# Minibinder against ribosome-binding factor A: design walk-through

The target is ribosome-binding factor A (RbfA) from Thermoleophilia, a bacterial protein that helps the small ribosomal subunit mature. The sequence modelled here may be one domain of it.

Target sequence: MRRVNEAVREVLSTRITEDLKDPRIGFVTVTAVETSPDLRRARVYVSVLGDEAERERTLAGLRSAHGLLQRALAEELHLKRTPTLEFVYDASIDRSLRLQGLISGVRRGREGDER

The binder is a 94-residue helical minibinder.

Starting design: QRRLSEEELRRKLAFYLREMRKAVKRFIKYLRQDSPEARAKARRAKRQAFFYYDQFLQVILQGDPDAILAEISEELLEALQDFVSAFKKFRRLQ

This is the structural model for those sequences.
């Protein structure tokens, strides 16, 4: 399962940063994947720079892209089954960045640097 | 999961932050150019920047990073602000 989890994480990381254009999706990184042994479900942990509103918009955008992302998995991986994706935030990463104020500071810079 | 010592954690976080910053500078450089070759280089630099940021985050999970993150917080914030800004520009140009 460890190899499957990493393969899924790599595909999703690439496709999310290269292919998704939904404006709800902010600056997001896939930090971990936990795929069930029967390959029916995969929990996808993400880190989102920004406040809780940005996180929720990003999660909503990722969920609406489910079909596109699942199709990418099927095309790039030769798994016996392509899992359904559940996107959740990575609480451990989020806590570390929040304690240092990084999430809030990056949000301020993003608001002021629009071209 | 094996926890990293403070020295190992500091070394790895510094390395990945440095590499991420270098990739972000290349990303910004190529975003300013208007050619198919520059667009391809920008995409590659973007992937490299995300790779090193991802590795940076993975290391955070392997120890107690709070003191080290505080030490590098200004440099990390600046790098992430630049990266986020460049990424938003990249998406507008798509």
């Amino acid at each position: 399962m460890r190899r499957v989890n990493e393969a899924v994480r790599e595909v999703l990381s690439t496709r999310i940063t290269e292919d998704l254009k939904d404006p709800r999706i902010g600056f997001v990184t896939v930090t971990a994947v936990e795929t069930s042994p029967d390959l029916r479900r995969a929990r996808v942990y993400v880190s989102v720079l920004g406040d809780e509103a940005e996180r929720e918009r990003t999660l909503a955008g990722l969920r609406s892209a489910h079909g596109l992302l699942q199709r990418a998995l099927a095309e790039e991986l030769h798994l016996k089954r392509t899992p359904t994706l559940e996107f959740v935030y990575d609480a451990s990463i989020d806590r570390s960045l929040r304690l240092q104020g990084l999430i809030s500071g990056v949000r301020r810079g993003r608001e002021g640097d629009e071209r | 999961q094996r926890r990293l010592s403070e020295e190992e954690l500091r070394r790895k976080l510094a390395f990945y932050l440095r590499e991420m910053r270098k990739a972000v500078k290349r990303f910004i450089k190529y975003l300013r150019q208007d050619s198919p070759e520059a667009r391809a280089k920008a995409r590659r630099a973007k992937r490299q920047a995300f790779f090193y940021y991802d590795q940076f985050l993975q290391v955070i999970l392997q120890g107690d990073p709070d003191a080290i993150l505080a030490e590098i917080s200004e440099e990390l914030l600046e790098a992430l602000q630049d990266f986020v800004s460049a990424f938003k520009k990249f998406r507008r140009l798509q």

Both the structures and the verdicts on whether a mutation strengthens, weakens or preserves binding are computed, not measured. Whether any of these designs really binds is unknown.

## How the starting design sits

Helices 2 and 3 of the binder make the modelled contacts. On helix 2, K46 and R47 form salt bridges with target E18, and D54 forms one with target R9. F50 and Y53 rest against target F27, with F50 also touching T17. L57 covers T29 and I93, I60 and L61 also meet I93, and the side chain of Q58 hydrogen-bonds to the backbone of T31.

On helix 3, the backbones of D66 and A70 hydrogen-bond to target Q100, which L69 also touches. L76 and L77 reach L102, and L80 meets L49. F83, V84 and F87 gather around F27, while the side chain of R91 hydrogen-bonds to the backbone of D22 and I25. The site is therefore a greasy centre around F27, L49 and I93, with charged and polar groups at its edges.

Each step below mutates the current lead, meaning the best design so far.

## K46D + Q81G + F83S

K46 on helix 2 pairs with target E18. On helix 3, Q81 only grazes G105 and F83 lies against F27. The mutations bring in an acid, a glycine and a small polar serine.

If K46D + Q81G + F83S were made, binding of this binder to the target would probably be badly compromised. The starting design stays the current lead. The model finds no dependable placement for the variant, so its new contacts cannot be read. One likely factor is that D46 would put a negative charge near the negative E18.

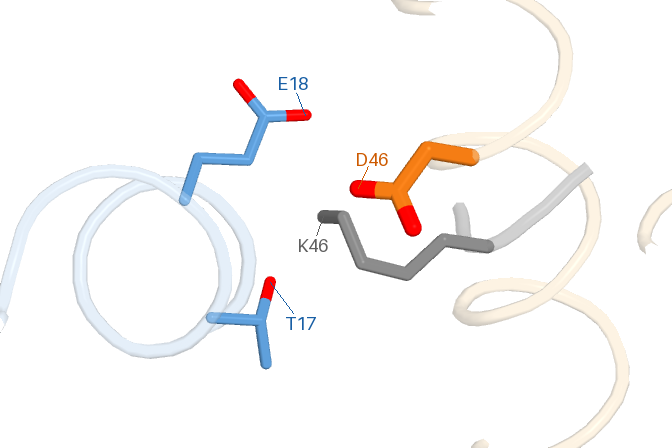
Close-up of K46D, with the variant laid onto the earlier design's pose, near target T17 and E18 (old side chain gray, new one orange, target residues blue). Throughout, dashed lines are the polar contacts of just the one model drawn; only those that persist from model to model count as bonds in the text.

## D66Q + K88R

D66 opens helix 3, where its backbone hydrogen-bonds to target Q100. K88, further along, has no lasting contact with the target. D66Q removes a negative charge; K88R keeps a positive one.

Our model suggests that D66Q + K88R strongly hinders recognition of the target, so the lead is unchanged. Again no reliable pose emerges. The known contacts do not explain so large a drop, since the D66 hydrogen bond comes from the backbone, which both residues have.

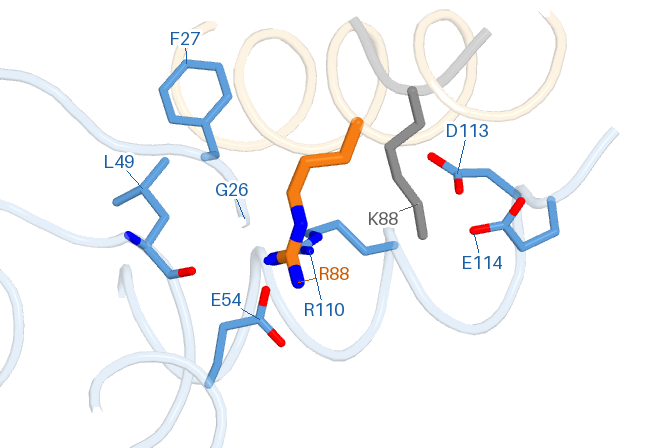
Close-up of K88R, with the variant laid onto the earlier design's pose, near target G26, F27, L49, E54, R110, D113 and E114.

## V84L + S85A

V84 on helix 3 touches target F27, while its neighbour S85 makes no steady contact. V84L adds a little greasy bulk, and S85A removes a hydroxyl.

Swapping in V84L + S85A is predicted to leave the binder a much weaker binder of the target; the lead stays put. The binder shifts, and L84 now meets L49 instead of F27. F50 gains V28, D54 gains a hydrogen bond to T29, and R91 gains a salt bridge with target E54. In exchange, the salt bridges from K46 and R47 to E18 and from D54 to R9 disappear, and losing those charge pairs may be what costs the design.

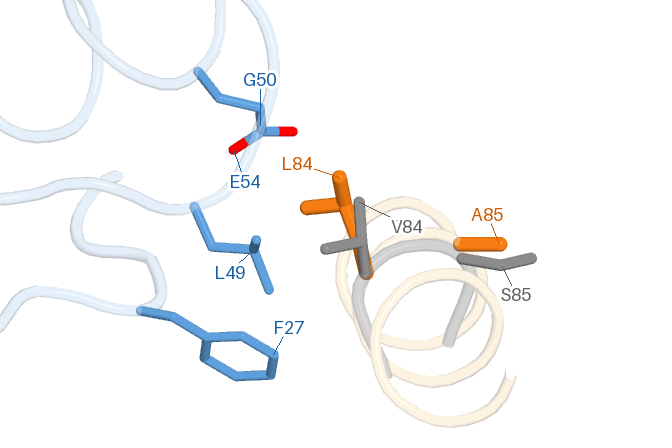
Close-up of V84L and S85A, with the old binder laid onto the new pose, near target F27, L49, G50 and E54.

## K46Y + D54E + Q81S

Two of these positions hold salt bridges on helix 2: K46 with target E18, and D54 with target R9. Q81 on helix 3 only brushes G105. Tyrosine trades charge for an aromatic ring, glutamate is a longer acid than aspartate, and serine is shorter than glutamine.

Swap in K46Y + D54E + Q81S and the binder is expected to end up a weaker binder, though the drop is not among the largest. The lead does not change. The pose is a different one: Y46 sits among F27, V28 and L49, E54 of the binder has no steady partner, and S81 lightly meets I103 and R107. Y46 finds greasy company, but both salt bridges are gone, which probably outweighs it.

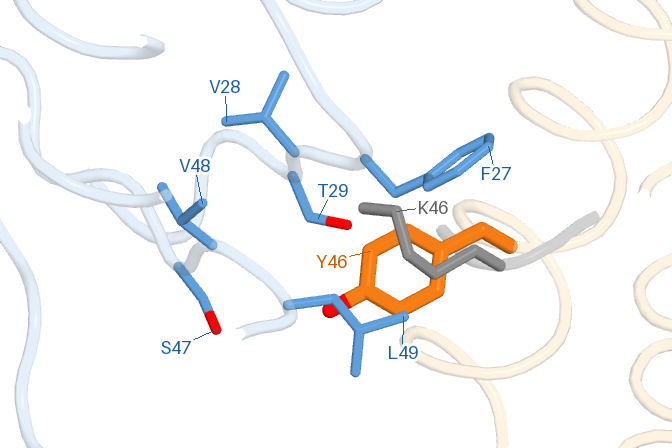
Close-up of K46Y, with the old binder laid onto the new pose, near target F27, V28, T29, S47, V48 and L49.

## L57D + A70G

L57, in the middle of helix 2, covers target T29 and I93. A70 on helix 3 hydrogen-bonds to Q100 through its backbone. The mutations put an acid at the first position and remove a methyl group at the second.

Following L57D + A70G, this binder will, by prediction, bind the target far less tightly, and the lead is kept. No trustworthy pose is left to inspect. A charged aspartate is probably a poor substitute for leucine beside the greasy I93, though A70G may contribute.

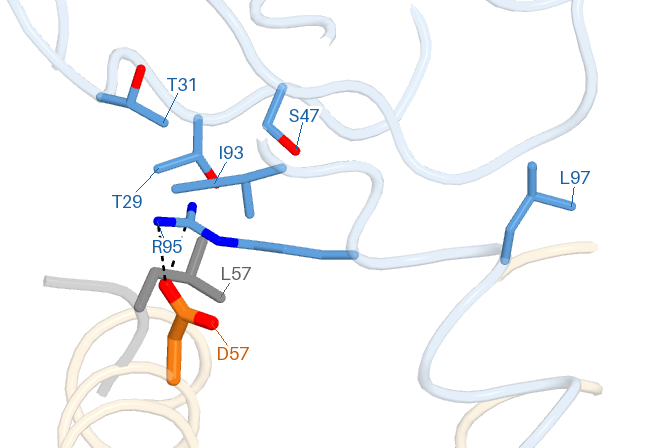
Close-up of L57D near target T29, T31, S47, I93, R95 and L97.

## F50T + D66H

F50 on helix 2 lies against target T17 and F27. D66 offers its backbone to Q100. F50T replaces an aromatic ring with a small polar group, and D66H replaces an acid with an imidazole.

If F50T + D66H were made, binding would probably be severely compromised, so the current lead remains. The placement is too uncertain to show new contacts. Threonine is likely too small and too polar to replace the ring beside F27; the share due to D66H is unknown.

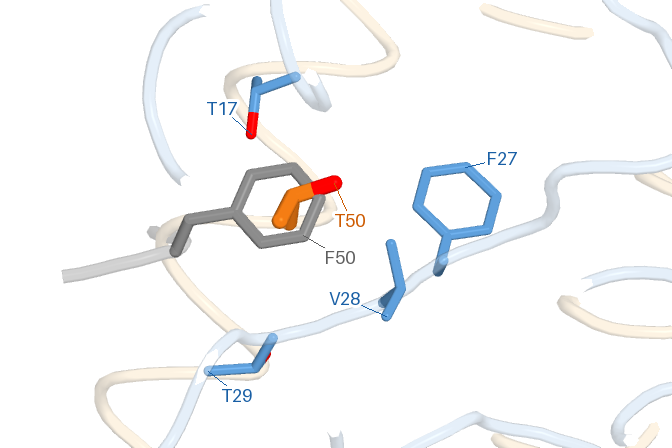
Close-up of F50T near target T17, F27, V28 and T29.

## F50L + S85E

Here F50, still touching T17 and F27, becomes leucine, which is greasy but has no ring. S85 on helix 3, without a steady contact, becomes a negatively charged glutamate.

Our model suggests that F50L + S85E greatly hinders recognition of the target. The lead is not replaced. L50 keeps T17 but loses F27, and E85 meets nothing steady. The binder shifts, with R47 now against T17, D66 hydrogen-bonded to S96 and R91 paired with target E54. The salt bridges to E18 and R91's bond to the D22 backbone are lost. The missing aromatic contact with F27 is a plausible part of the cost.

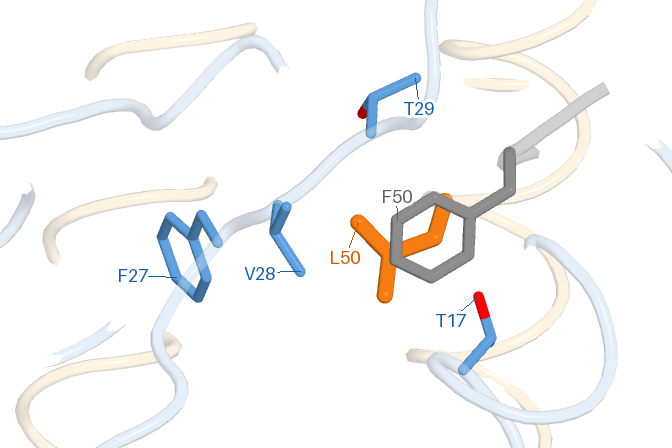
Close-up of F50L near target T17, F27, V28 and T29.

## L57R + D66E

L57 again covers T29 and I93, and D66 again bonds to Q100 through its backbone. This time position 57 receives a long, positively charged side chain, while D66E keeps the negative charge on a longer one.

Swapping in L57R + D66E is predicted to leave a much weaker binder of the target, and the lead carries on as before. No clear pose comes out of the model. Arginine's charge probably suits this greasy spot badly, but D66E was changed alongside it.

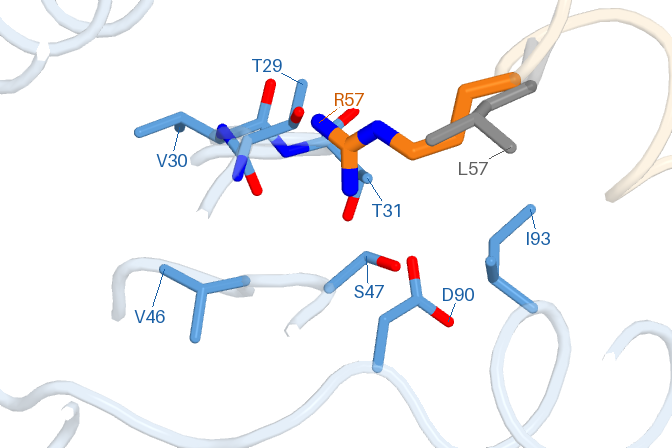
Close-up of L57R, with the variant laid onto the earlier design's pose, near target T29, V30, T31, V46, S47, D90 and I93.

## L61K + F83L + V84L

L61 sits near the end of helix 2 against target I93. F83 and V84 on helix 3 both touch F27. L61K introduces a long, positively charged side chain; the other two mutations place leucines side by side.

Swap in L61K + F83L + V84L and the binder is expected to end up a stronger binder. All three mutations are carried forward in the new current lead. K61 still touches I93, and it adds a salt bridge with target D90 and a side-chain hydrogen bond to the T31 backbone. L83 and L84 both stay on F27. The new charge pair is a likely source of the gain, although the three mutations were not tested apart.

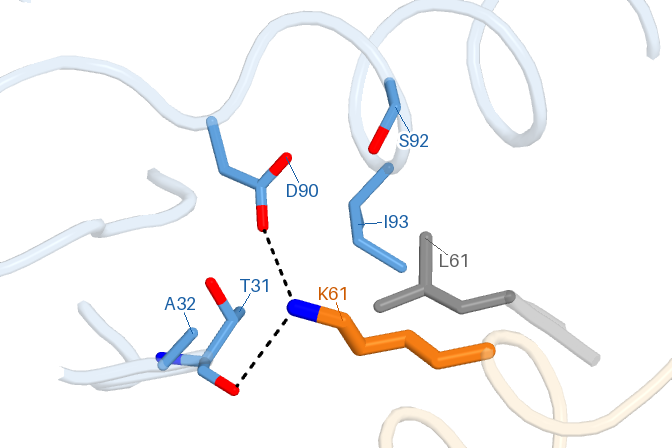
Close-up of L61K near target T31, A32, D90, S92 and I93.

## L57M + L80I

L57 touches T29 and I93, and L80 on helix 3 rests on target L49. Both replacements are greasy: methionine is longer and more flexible than leucine, and isoleucine is branched differently.

Following L57M + L80I, this binder will, by prediction, bind the target far less tightly, so the lead holds. M57 touches I93 and L97 but gives up T29, and I80 has only a faint contact with L49. In the shifted pose, R91 pairs with target E54 but comes close to the like-charged target R57. Side-chain hydrogen bonds from K46, Q58 and R91 to the backbones of T17, T31 and D22 are lost. Greasiness alone is apparently not enough here; shape probably matters too.

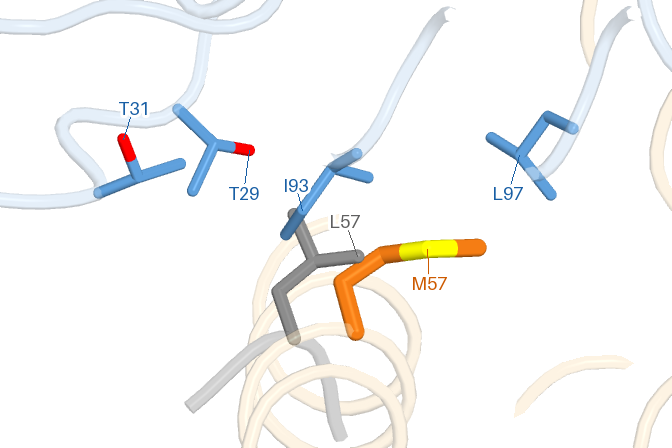
Close-up of L57M near target T29, T31, I93 and L97.

## R47M + L69M + F87I

R47 on helix 2 lies along target E18. On helix 3, L69 touches Q100 and F87 covers G26 and F27. The mutations remove a charge, exchange leucine for methionine, and replace an aromatic ring with a smaller branched side chain.

If R47M + L69M + F87I were made, binding would probably be heavily compromised. The lead is retained. M47 touches T14, T17 and E18, M69 just reaches L97, and I87 has no steady contact. R91 also loses its bond to the D22 backbone. Losing the F87 ring beside F27 is a likely contributor, as is losing the positive charge near E18.

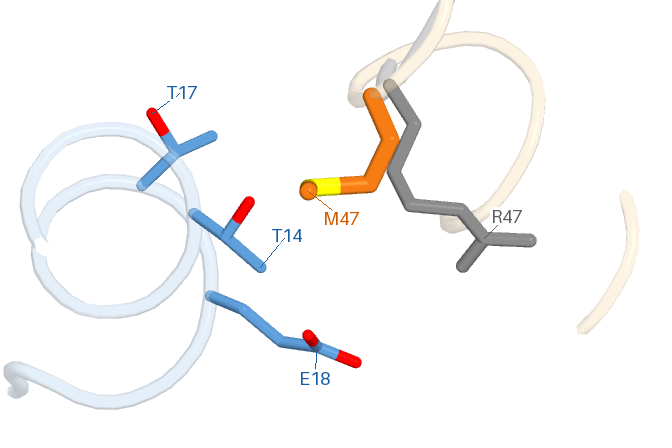
Close-up of R47M near target T14, T17 and E18.

## R47H + R91Y

Both positions are arginines at the edge of the interface. R47 lies along target E18, and the side chain of R91 hydrogen-bonds to the backbone of D22 and I25. Histidine is mostly uncharged at neutral pH, and tyrosine is neutral.

Our model suggests that R47H + R91Y strongly hinders recognition of the target, leaving the lead as it was. The variant has no settled pose. Weakening the positive charge near the acidic E18 and D22 probably hurts, but the two mutations cannot be separated.

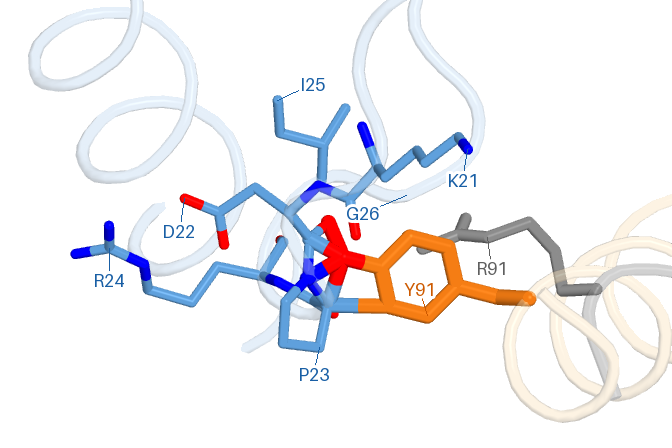
Close-up of R91Y near target K21, D22, P23, R24, I25 and G26.

## Y53L + E78D + K88F

Y53 on helix 2 rests on target F27. E78 on helix 3 has no steady contact, and K88 makes only a slight one with target E54. The mutations remove a ring at 53, shorten an acid at 78, and exchange a positive charge for a ring at 88.

Swapping in Y53L + E78D + K88F is predicted to leave a much weaker binder of the target, and none of the three is kept. Nothing can be read from the uncertain pose. The loss of Y53's aromatic ring beside F27 is one plausible cause among three.

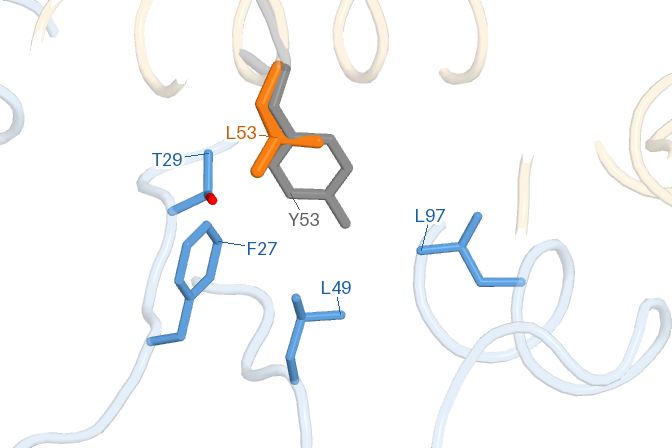
Close-up of Y53L, with the variant laid onto the earlier design's pose, near target F27, T29, L49 and L97.

## Q58Y + L77Q + L83R

Q58 on helix 2 lies against target R9, and its side chain hydrogen-bonds to the T31 backbone. L77 on helix 3 touches L102, and L83 touches F27. The replacements are a bulky aromatic, a polar amide and a positive charge.

Swap in Q58Y + L77Q + L83R and the binder is expected to end up a far weaker binder. The lead remains in place. No firm pose is available. Two greasy contacts are given over to polar or charged groups, which probably suits L102 and F27 poorly.

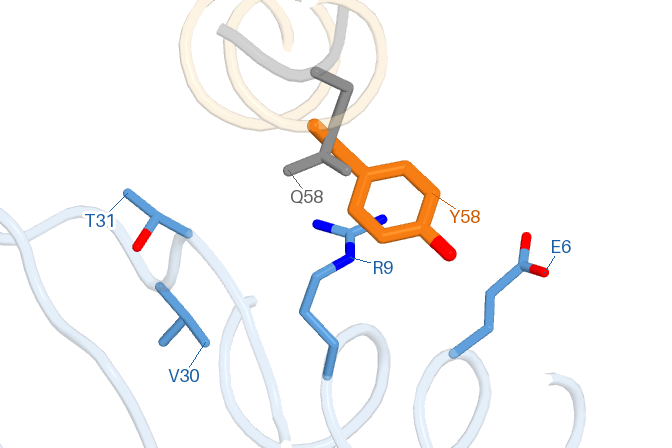
Close-up of Q58Y near target E6, R9, V30 and T31.

## L69S + E78F + R91H

L69 on helix 3 touches target Q100, E78 has no steady partner, and R91 hydrogen-bonds to the backbone of D22 and I25. The mutations bring in a small polar residue, an aromatic ring and a mostly neutral imidazole.

Following L69S + E78F + R91H, this binder will, by prediction, bind the target far less tightly, and the lead stands. S69 has only a weak contact with Q100, while F78 and H91 have nothing steady. The pose shifts, and D54 loses T29, K61 loses its bond to the T31 backbone, and F87 loses G26. Histidine's shorter side chain may fail to replace what R91 was holding.

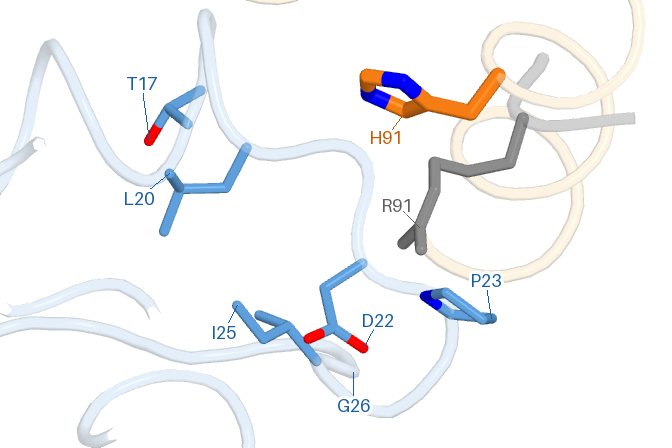
Close-up of R91H near target T17, L20, D22, P23, I25 and G26.

## A49V + S73A

A49 on helix 2 has no steady contact, and S73 on helix 3 just touches target Q100 and L102. A49V adds greasy bulk; S73A removes a hydroxyl.

If A49V + S73A were made, binding of this binder to the target would probably be improved. Both mutations are carried into the new current lead. V49 now reaches F27, and A73 keeps a light touch on L102. Y53 and L83 gain contact with target L49, and R91 gains a hydrogen bond to the P23 backbone. The added greasy surface at 49 is a likely help, though S73A came with it.

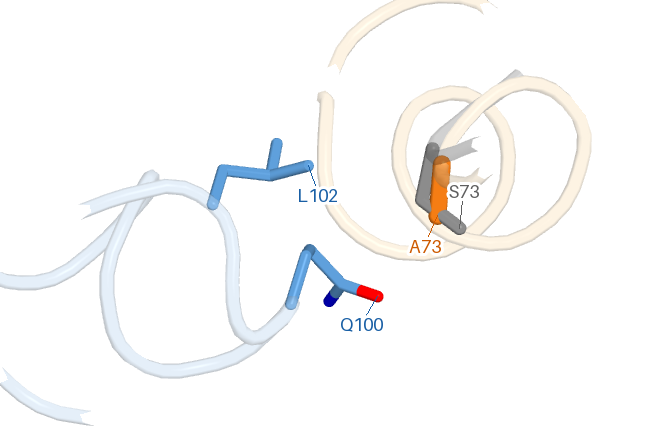
Close-up of S73A near target Q100 and L102.

## K46Y + D66Q + K88R

In the current lead, the side chain of K46 hydrogen-bonds to the T17 backbone, and D66 forms a salt bridge with target R95. K88 has no steady contact. Tyrosine and glutamine are both neutral, while arginine keeps the charge at 88.

Our model suggests that K46Y + D66Q + K88R greatly hinders recognition of the target; the lead is unchanged. The binder takes a different pose, with Y46 against F27, V28 and L49, and neither Q66 nor R88 steadily engaged. Glutamine has no charge to pair with R95, which probably adds to the loss.

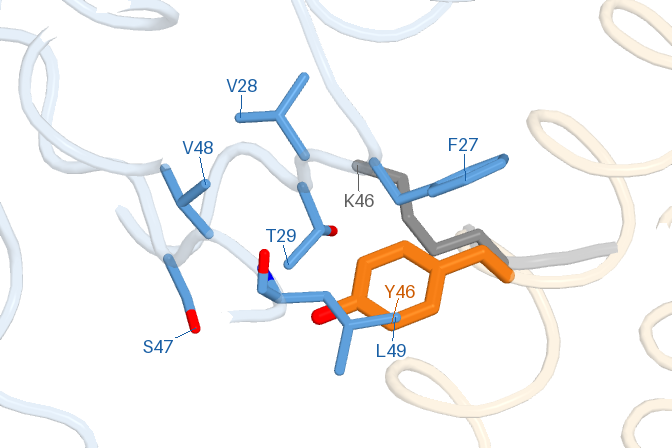
Close-up of K46Y, with the old binder laid onto the new pose, near target F27, V28, T29, S47, V48 and L49.

## K46Y + E74G

K46 still bonds to the T17 backbone. E74 on helix 3 has no steady contact, and glycine there would make the helix more flexible.

Swapping in K46Y + E74G is predicted to leave the binder a much weaker binder of the target, so the lead persists. The pose is different once more: Y46 touches F27, V28, T29 and L49, and G74 touches nothing steadily. The aromatic ring probably favours the greasy centre over the edge where K46 sat.

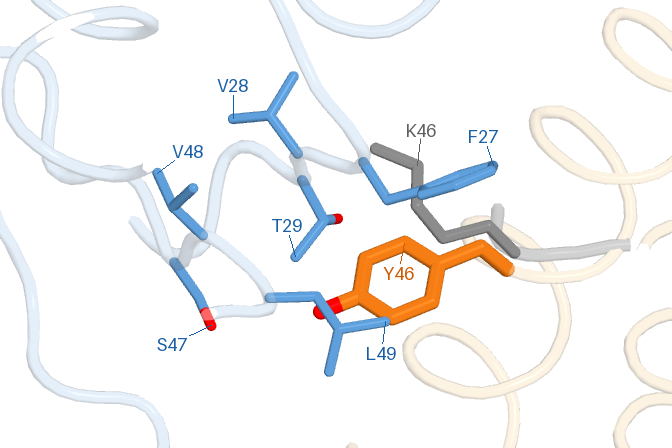
Close-up of K46Y, with the old binder laid onto the new pose, near target F27, V28, T29, S47, V48 and L49.

## K22A + A67P

K22 is on helix 1, and A67 is near the start of helix 3. Neither has a steady contact with the target. K22A removes a charge, and A67P introduces a rigid proline.

Swap in K22A + A67P and the binder is expected to end up binding about as well as the current lead, which is kept. A22 and P67 also lack steady contacts, which fits the small effect.

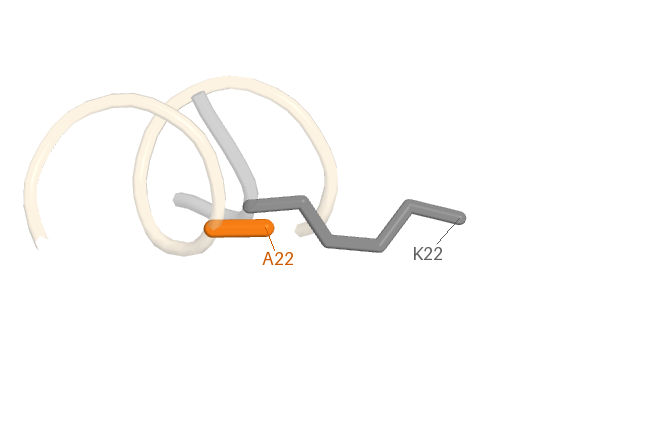
Close-up of K22A, where no target residue is close enough to be drawn.

## The final design

The best design overall is the lead formed at A49V + S73A. It differs from the start by A49V, L61K, S73A, F83L and V84L, and it is predicted to bind far more strongly than the start.

Final design: QRRLSEEELRRKLAFYLREMRKAVKRFIKYLRQDSPEARAKARRAKRQVFFYYDQFLQVIKQGDPDAILAEIAEELLEALQDLLSAFKKFRRLQ

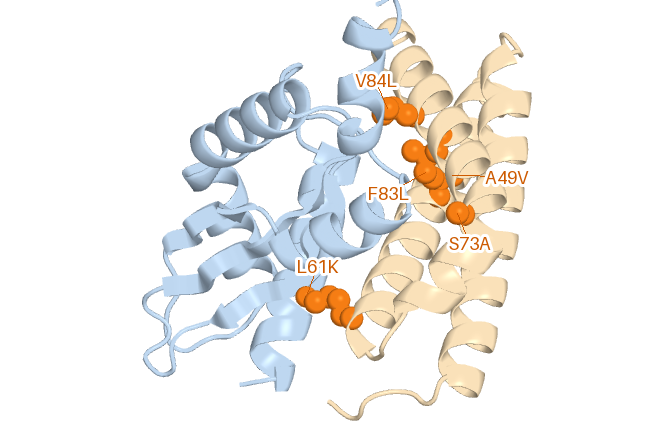
The whole final complex, with the target pale blue, the binder pale orange, and the side chains that differ from the start shown as orange spheres.

## What this target wants from a binder

Every step changed at least two residues, so these lessons are what the predictions favor, not proof about single positions.

The centre of the site wants greasy and aromatic side chains. The predictions favor phenylalanine at binder position 50, beside target T17 and F27: threonine and leucine both appeared in much weaker designs. Y53 and F87 also bring rings to F27, and the one replacement tried at each came with a loss. Valine at 49 adds to this patch. Position 83 accepts phenylalanine or leucine, while serine and arginine appeared only in losing steps. Leucine at 84 featured in both a loss and a gain, so its effect depends on its surroundings.

Position 57 favors leucine against T29 and I93. Aspartate, arginine and even methionine went with large losses, so charge looks unsuitable and greasiness alone looks insufficient. L69, L77 and L80 also seem best left as leucine, on thinner evidence.

The edges want matched charge. Lysine at 46 and arginine at 47 suit the area around T17 and E18; an acid at 46 risks repulsion, and tyrosine there came with a different pose each time. Lysine at 61 can pair with D90 while still touching I93. Arginine at 91 reaches the backbone of the D22 to I25 loop, which neither tyrosine nor histidine is predicted to replace well. D54 pairs with R9, and Q58 bonds to the T31 backbone.

Aspartate at 66 is worth keeping, since glutamine, histidine and glutamate all appeared in losing designs, though never alone. Away from the interface, positions 22 and 67 look tolerant and leave room for other needs.